# Shaping a minibinder against a DUF4936 family protein

The target, a DUF4936 family protein from Sphaerotilus: MTMSVSVSGGELYVYYRVPRADSGQAQTELFAVQEKLQERFPALQSQWLQRLENRDEMLTWMEIHRAPGGLDASTVAHICEMLMPWPSVRVGPRHVEVFASLPDRGAL

The starting binder, 75 residues long: SLAEALLAEAEKTPPDMSVRMVKDGFAYSVRGYPLPTPDGGVIVVSVIERKPADDPNDADFRIIKLTARYYPPRR

A model of the two together, with the target as the first chain:
Amino acid sequence: MTMSVSVSGGELYVYYRVPRADSGQAQTELFAVQEKLQERFPALQSQWLQRLENRDEMLTWMEIHRAPGGLDASTVAHICEMLMPWPSVRVGPRHVEVFASLPDRGAL
Amino acid sequence: SLAEALLAEAEKTPPDMSVRMVKDGFAYSVRGYPLPTPDGGVIVVSVIERKPADDPNDADFRIIKLTARYYPPRR
């Protein structure tokens, strides 16, 4: 008998750099998009985080987006569309990853 | 269509967002591209592709959703 492992739907992790001098503007923009995300996806749970270590005038911010039962591809695409213009002062590439919960202990 | 023409233009550069995920027996590829507009805004082109999860050949991805959305410039 071959045991198969199902992977739960995804959680979306997004991170990028923001100039320290522009972080107030970026924060205002992200608060606005968070409000629109909540209106569009009421079950979405999002976190905005700043890395504790910052060695220059550039901050690293992380966004984590999750929903009960996980995100499907259509929802991920829509979230990405809403996020892509913001923050307008982002510098460099946006890093995007999807992670899924490992099966619980009894299923492994 | 206009969305297809915009995707062709957008694909001349790497996507700003590109993710892969698997759900319910399907593999998905989600890509997003910014297209700057002359007024300083951006058109976000988004494409979702799908194939069976056990299919190793990325050439078998097929588009299942394609959108283009305009965002005006901020001040």
């Amino acid at each position: 008998m071959t045991m198969s492992v199902s992977v739960s739907g995804g959680e979306l992790y997004v991170y990028y750099r923001v100039p320290r001098a522009d972080s107030g503007q970026a924060q205002t923009e992200l608060f606005a998009v968070q409000e629109k995300l909540q209106e569009r996806f009421p079950a979405l749970q999002s976190q905005w985080l700043q890395r504790l270590e910052n060695r220059d005038e550039m901050l690293t911010w992380m966004e984590i987006h999750r929903a009960p039962g996980g995100l499907d591809a259509s929802t991920v695409a829509h979230i990405c569309e809403m996020l892509m213009p913001w923050p307008s002062v982002r510098v460099g590439p946006r890093h995007v990853e999807v992670f899924a919960s490992l099966p619980d202990r009894g299923a492994l | 269509s206009l969305a297809e023409a915009l995707l062709a233009e957008a694909e001349k550069t790497p996507p700003d967002m590109s993710v892969r995920m698997v759900k319910d027996g399907f593999a998905y590829s989600v890509r997003g591209y910014p297209l700057p507009t002359p007024d300083g805004g951006v058109i976000v082109v988004s494409v979702i592709e799908r194939k069976p999860a056990d299919d190793p050949n990325d050439a078998d991805f097929r588009i299942i959703k394609l959108t283009a959305r305009y965002y005006p410039p901020r001040r």

The binder lays a four-stranded sheet across the target's helical stretch from A73 to L83. The site continues through a loop carrying M84, P85, R90 and R94 to a strand carrying V96 and V98. All structures and effects described here are computed predictions, untested by experiment. Every swap is made in the binder, on the best design so far, and is judged against that design.

## The edges of the sheet

Is K23Q a gain or a loss for binding? A predicted gain, so the swap is kept. On the first strand, glutamine rests against target D72 as lysine does, and adds a hydrogen bond to the backbone of target A73, which may explain the benefit. Binder R74 also picks up a salt bridge to target E29.

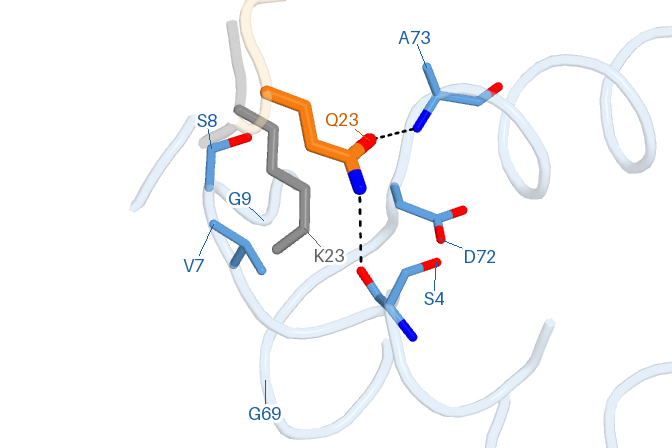
K23Q, with the old side chain gray, the new one orange, and target residues, including D72 and A73, blue. Dashes in these pictures mark polar contacts in a single prediction; a bond that most other predictions lack is treated as absent in the text.

How does R69N affect recognition of the target? Predicted recognition suffers. On the fourth strand, a salt bridge to target E81 gives way to a hydrogen bond from the shorter, neutral asparagine. Losing the charge may matter, although contacts also shift elsewhere, with binder D16 losing its salt bridge to target R94.

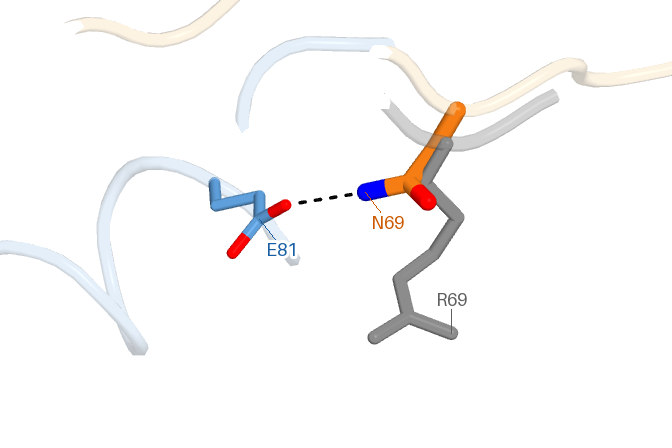
R69N beside target E81.

Is the V19N mutant a stronger or a weaker binder than the best design so far? A far weaker one, by prediction. The first-strand valine sits against target V96 and V98, and the mutant cannot be placed reliably on the target. A polar amide probably suits this greasy patch poorly.

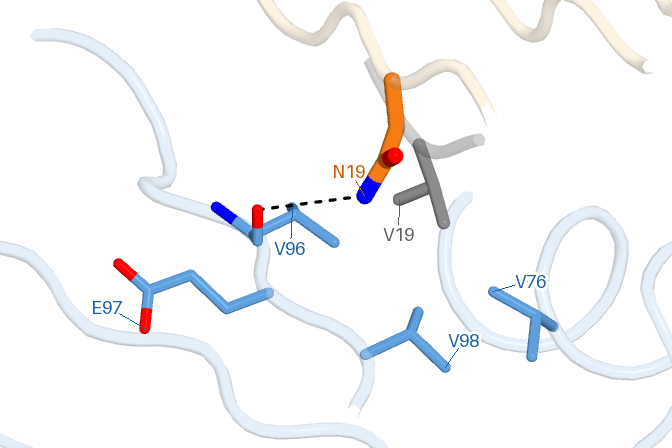
V19N with target V76, V96, E97 and V98.

Suppose Y33L is present: does the binder become poorer? Yes, it is expected to. The second-strand tyrosine only grazes target M84, yet with leucine the bound arrangement becomes uncertain. So slight a contact does not explain the loss.

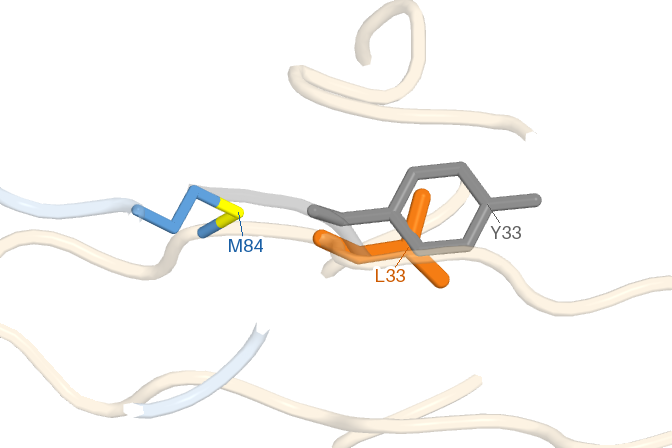
Y33L near target M84.

## The third strand and the target helix

What does I48F do to affinity? Predicted affinity rises sharply, and the swap is carried forward. Isoleucine touches target A77, whereas phenylalanine also covers A73 and S74. These small helix residues seem to leave room for a flat ring. Binder K65, S46 and T67 also gain contacts with target E81, including a salt bridge from K65.

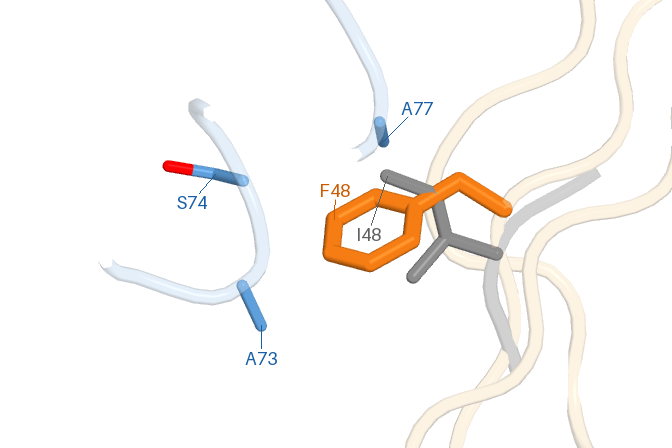
I48F with target A73, S74 and A77.

Does F48W count as a gain or a loss for binding? A large predicted loss. Phenylalanine's fit over target A73, S74 and A77 gives way to a complex with no dependable arrangement. Tryptophan's double ring may be too bulky for the space.

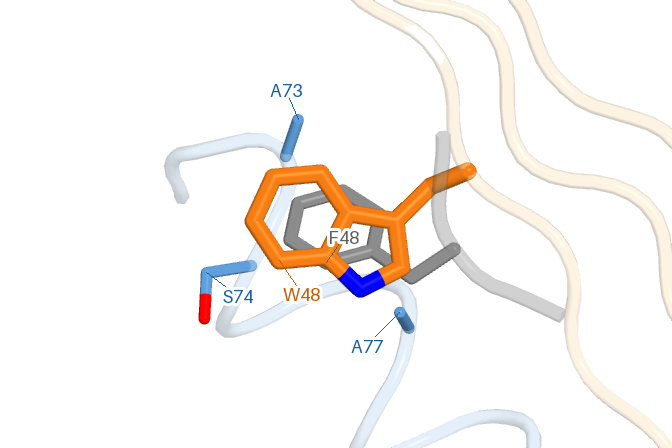
F48W with target A73, S74 and A77.

## Around the loops of target and binder

How well does the V44Y mutant recognise the target? Modelled recognition looks essentially the same, so valine stays. On the third strand, tyrosine keeps the packing against target M84 and P85 and adds hydrogen bonds to R90 and the M84 backbone. Losses elsewhere, including the salt bridge from binder D16 to target R94, may cancel these additions.

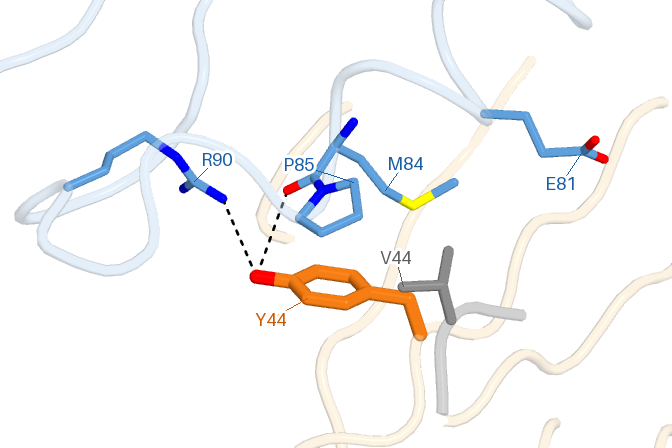
V44Y with target E81, M84, P85 and R90.

Does D16T make a stronger binder or a weaker one? A much weaker one is predicted. The first-strand aspartate touches target M84 and forms salt bridges with R90 and R94. With neutral threonine, no convincing complex emerges, which suggests that pairing with these arginines matters.

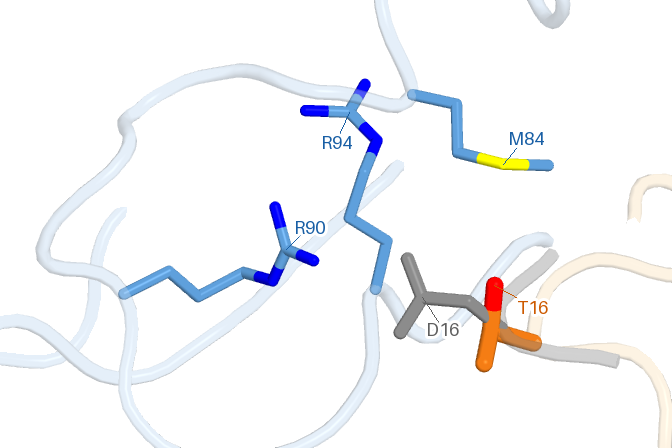
D16T with target M84, R90 and R94.

If V44A is introduced, is the binder any poorer? No, it is predicted to be about as good, and valine again stays. Alanine still touches target M84 but no longer reaches P85. Taken with the tyrosine mutant, this suggests that position 44 tolerates very different sizes.

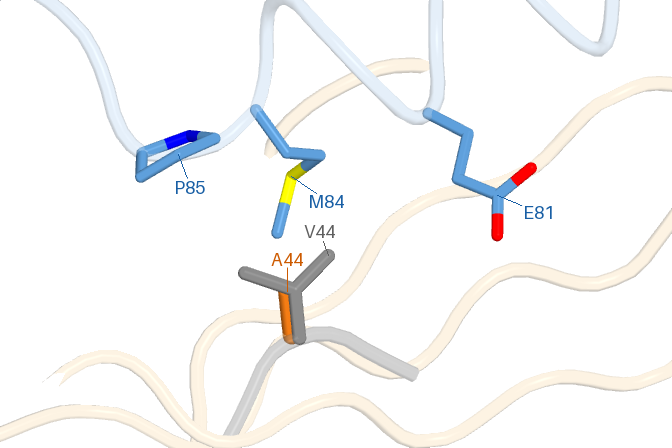
V44A with target E81, M84 and P85.

How does affinity respond to D24I? Computed affinity falls steeply. This aspartate sits in a binder loop with no lasting target contact, yet the mutant has no trustworthy placement. The contacts do not explain this; aspartate often suits tight turns, so the binder's own shape may be at stake.

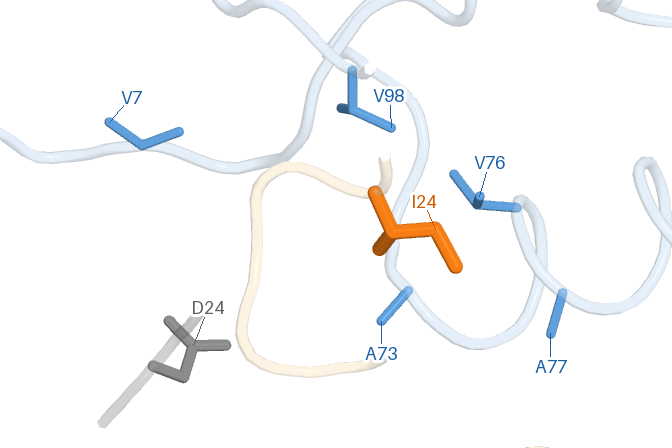
D24I laid onto the earlier design's pose, with target V7, A73, V76, A77 and V98.

Does binding gain or lose from D16Y? It is predicted to lose. Tyrosine lies against target M84, R90 and P93, with hydrogen bonds to the backbones of M84 and R94, but the salt bridges disappear. As with threonine, the missing negative charge is a likely cause, and added packing does not appear to replace it.

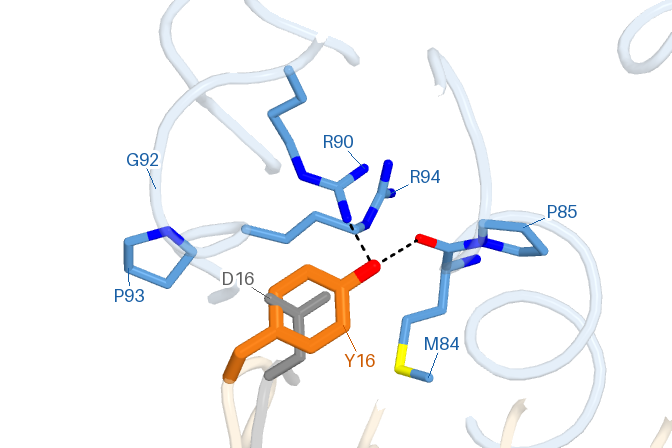
D16Y with target M84, R90, P93 and R94.

## Across the face of the sheet

What happens to recognition with V30F? Predicted recognition improves, and the swap is kept. On the second strand, valine reaches only target A77, while phenylalanine extends to C80 and E81. The larger ring probably fills space between the binder's sheet and the target's helix.

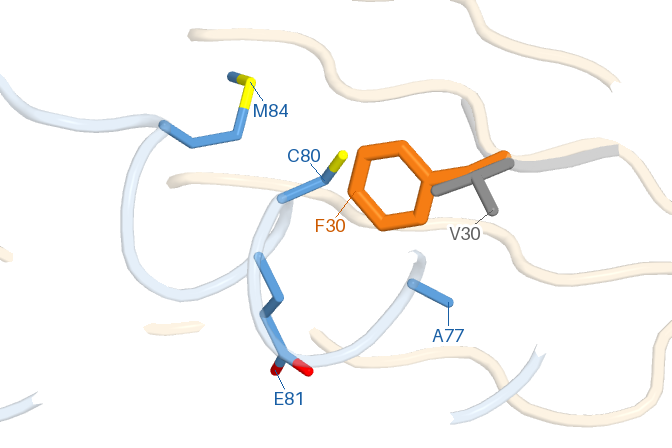
V30F with target A77, C80, E81 and M84.

Is a mutant combining D16Y, M17V, Y33F and V44M stronger or weaker? It is modelled as a weaker binder. Position 16 loses its salt bridges, and its neighbour 17 keeps target M84 and V96 but loses C80 and R94. Position 33 still only brushes target M84, while methionine at 44 adds a contact with target P85. D16Y is a plausible contributor, given its result alone, but the swaps cannot be separated here.

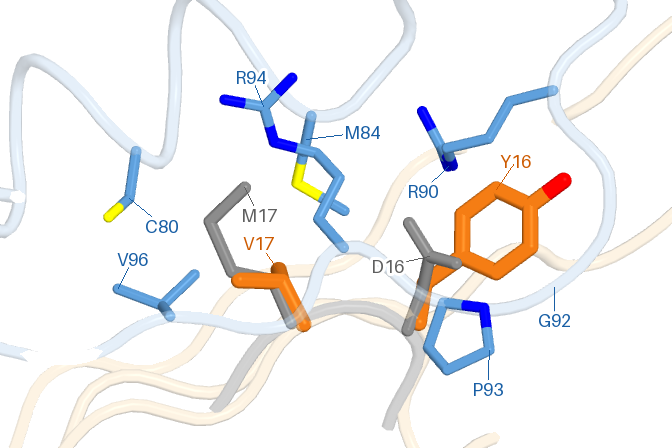
D16Y and M17V with target C80, M84, R90, R94 and V96.

Suppose M21F, V22R, P34E and Y71N come together: is the binder poorer? No, it is predicted to be better, and all four are kept. On the first strand, phenylalanine at 21 holds target A73 and V76 and trades D72 for V98, while position 22 makes no lasting contact before or after.

On the second strand, proline at 34 only skims target M84, whereas glutamate touches P85 and forms salt bridges with R90 and R94. On the fourth, asparagine at 71 keeps target P85 but loses W86. The new charge pairs and nonpolar packing are both plausible reasons, though no single swap can take the credit.

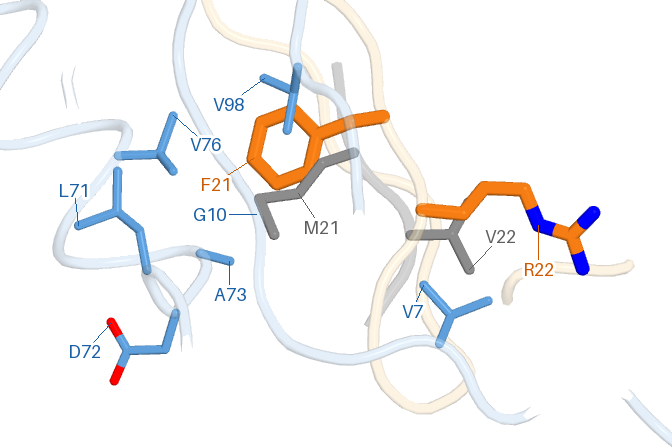
M21F and V22R with target L71, D72, A73, V76 and V98.

What is the joint effect of F21L, E34V, K65W and R69N on affinity? Predicted affinity decreases. Leucine at 21 keeps the same partners, but valine at 34 gives up the salt bridges to the target's arginines. On the fourth strand, tryptophan at 65 lies against target A77, H78 and E81 without lysine's salt bridge, and asparagine at 69 loses hydrogen bonds to the backbones of target E81 and M84. The lost polar contacts probably outweigh the new packing, though only R69N is also tried alone.

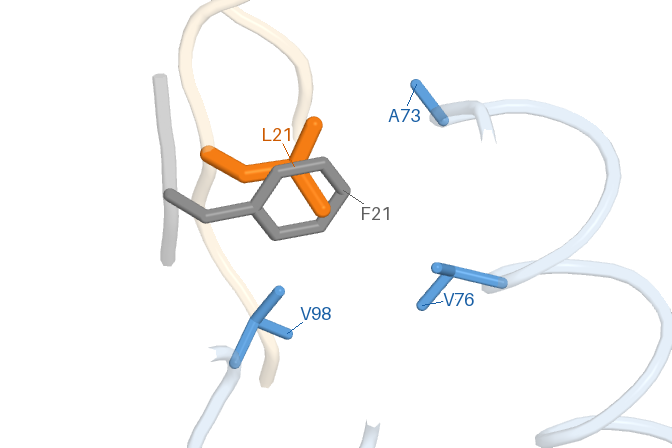
F21L with target A73, V76 and V98.

Is F21H a gain or a loss for binding? A large loss is predicted. Phenylalanine nestles against target A73, V76 and V98, while the histidine mutant finds no reliable fit. Its more polar ring is probably a poor match for this nonpolar patch.

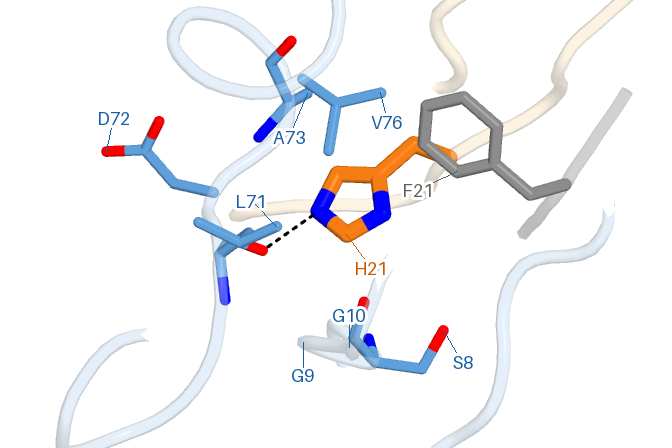
F21H with target L71, D72, A73 and V76.

## The whole interface

The best design overall carries M21F, V22R, K23Q, V30F, P34E, I48F and Y71N. It is predicted to bind far better than the start, and its interface is modelled with confidence.

Its sequence: SLAEALLAEAEKTPPDMSVRFRQDGFAYSFRGYELPTPDGGVIVVSVFERKPADDPNDADFRIIKLTARYNPPRR

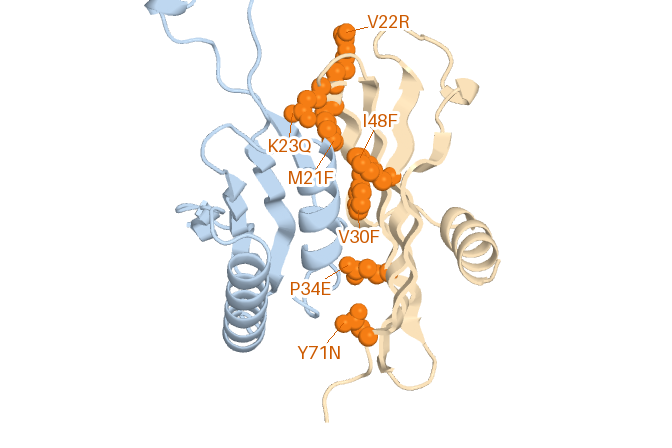
The final complex, with the target pale blue, the binder pale orange, and side chains that differ from the start as orange spheres.

What does this target want from a binder? The predictions favor phenylalanine at binder positions 30 and 48 to cover the target helix, nonpolar side chains at 19 and 21 for the patch around target V76, V96 and V98, and glutamine at 23 to reach the target backbone. They also favor complementary charges, with binder D16 and E34 facing target R90 and R94, and binder K65 and R69 near target E81. Support for E34 and K65 comes only from combined swaps.

Binder position 44 accepts small or large side chains with little predicted change. The predictions argue against polar residues at 19 or 21, tryptophan at 48, and removing the charge at 16 or 69. They also favor keeping binder D24 and Y33, even though neither makes much contact with the target.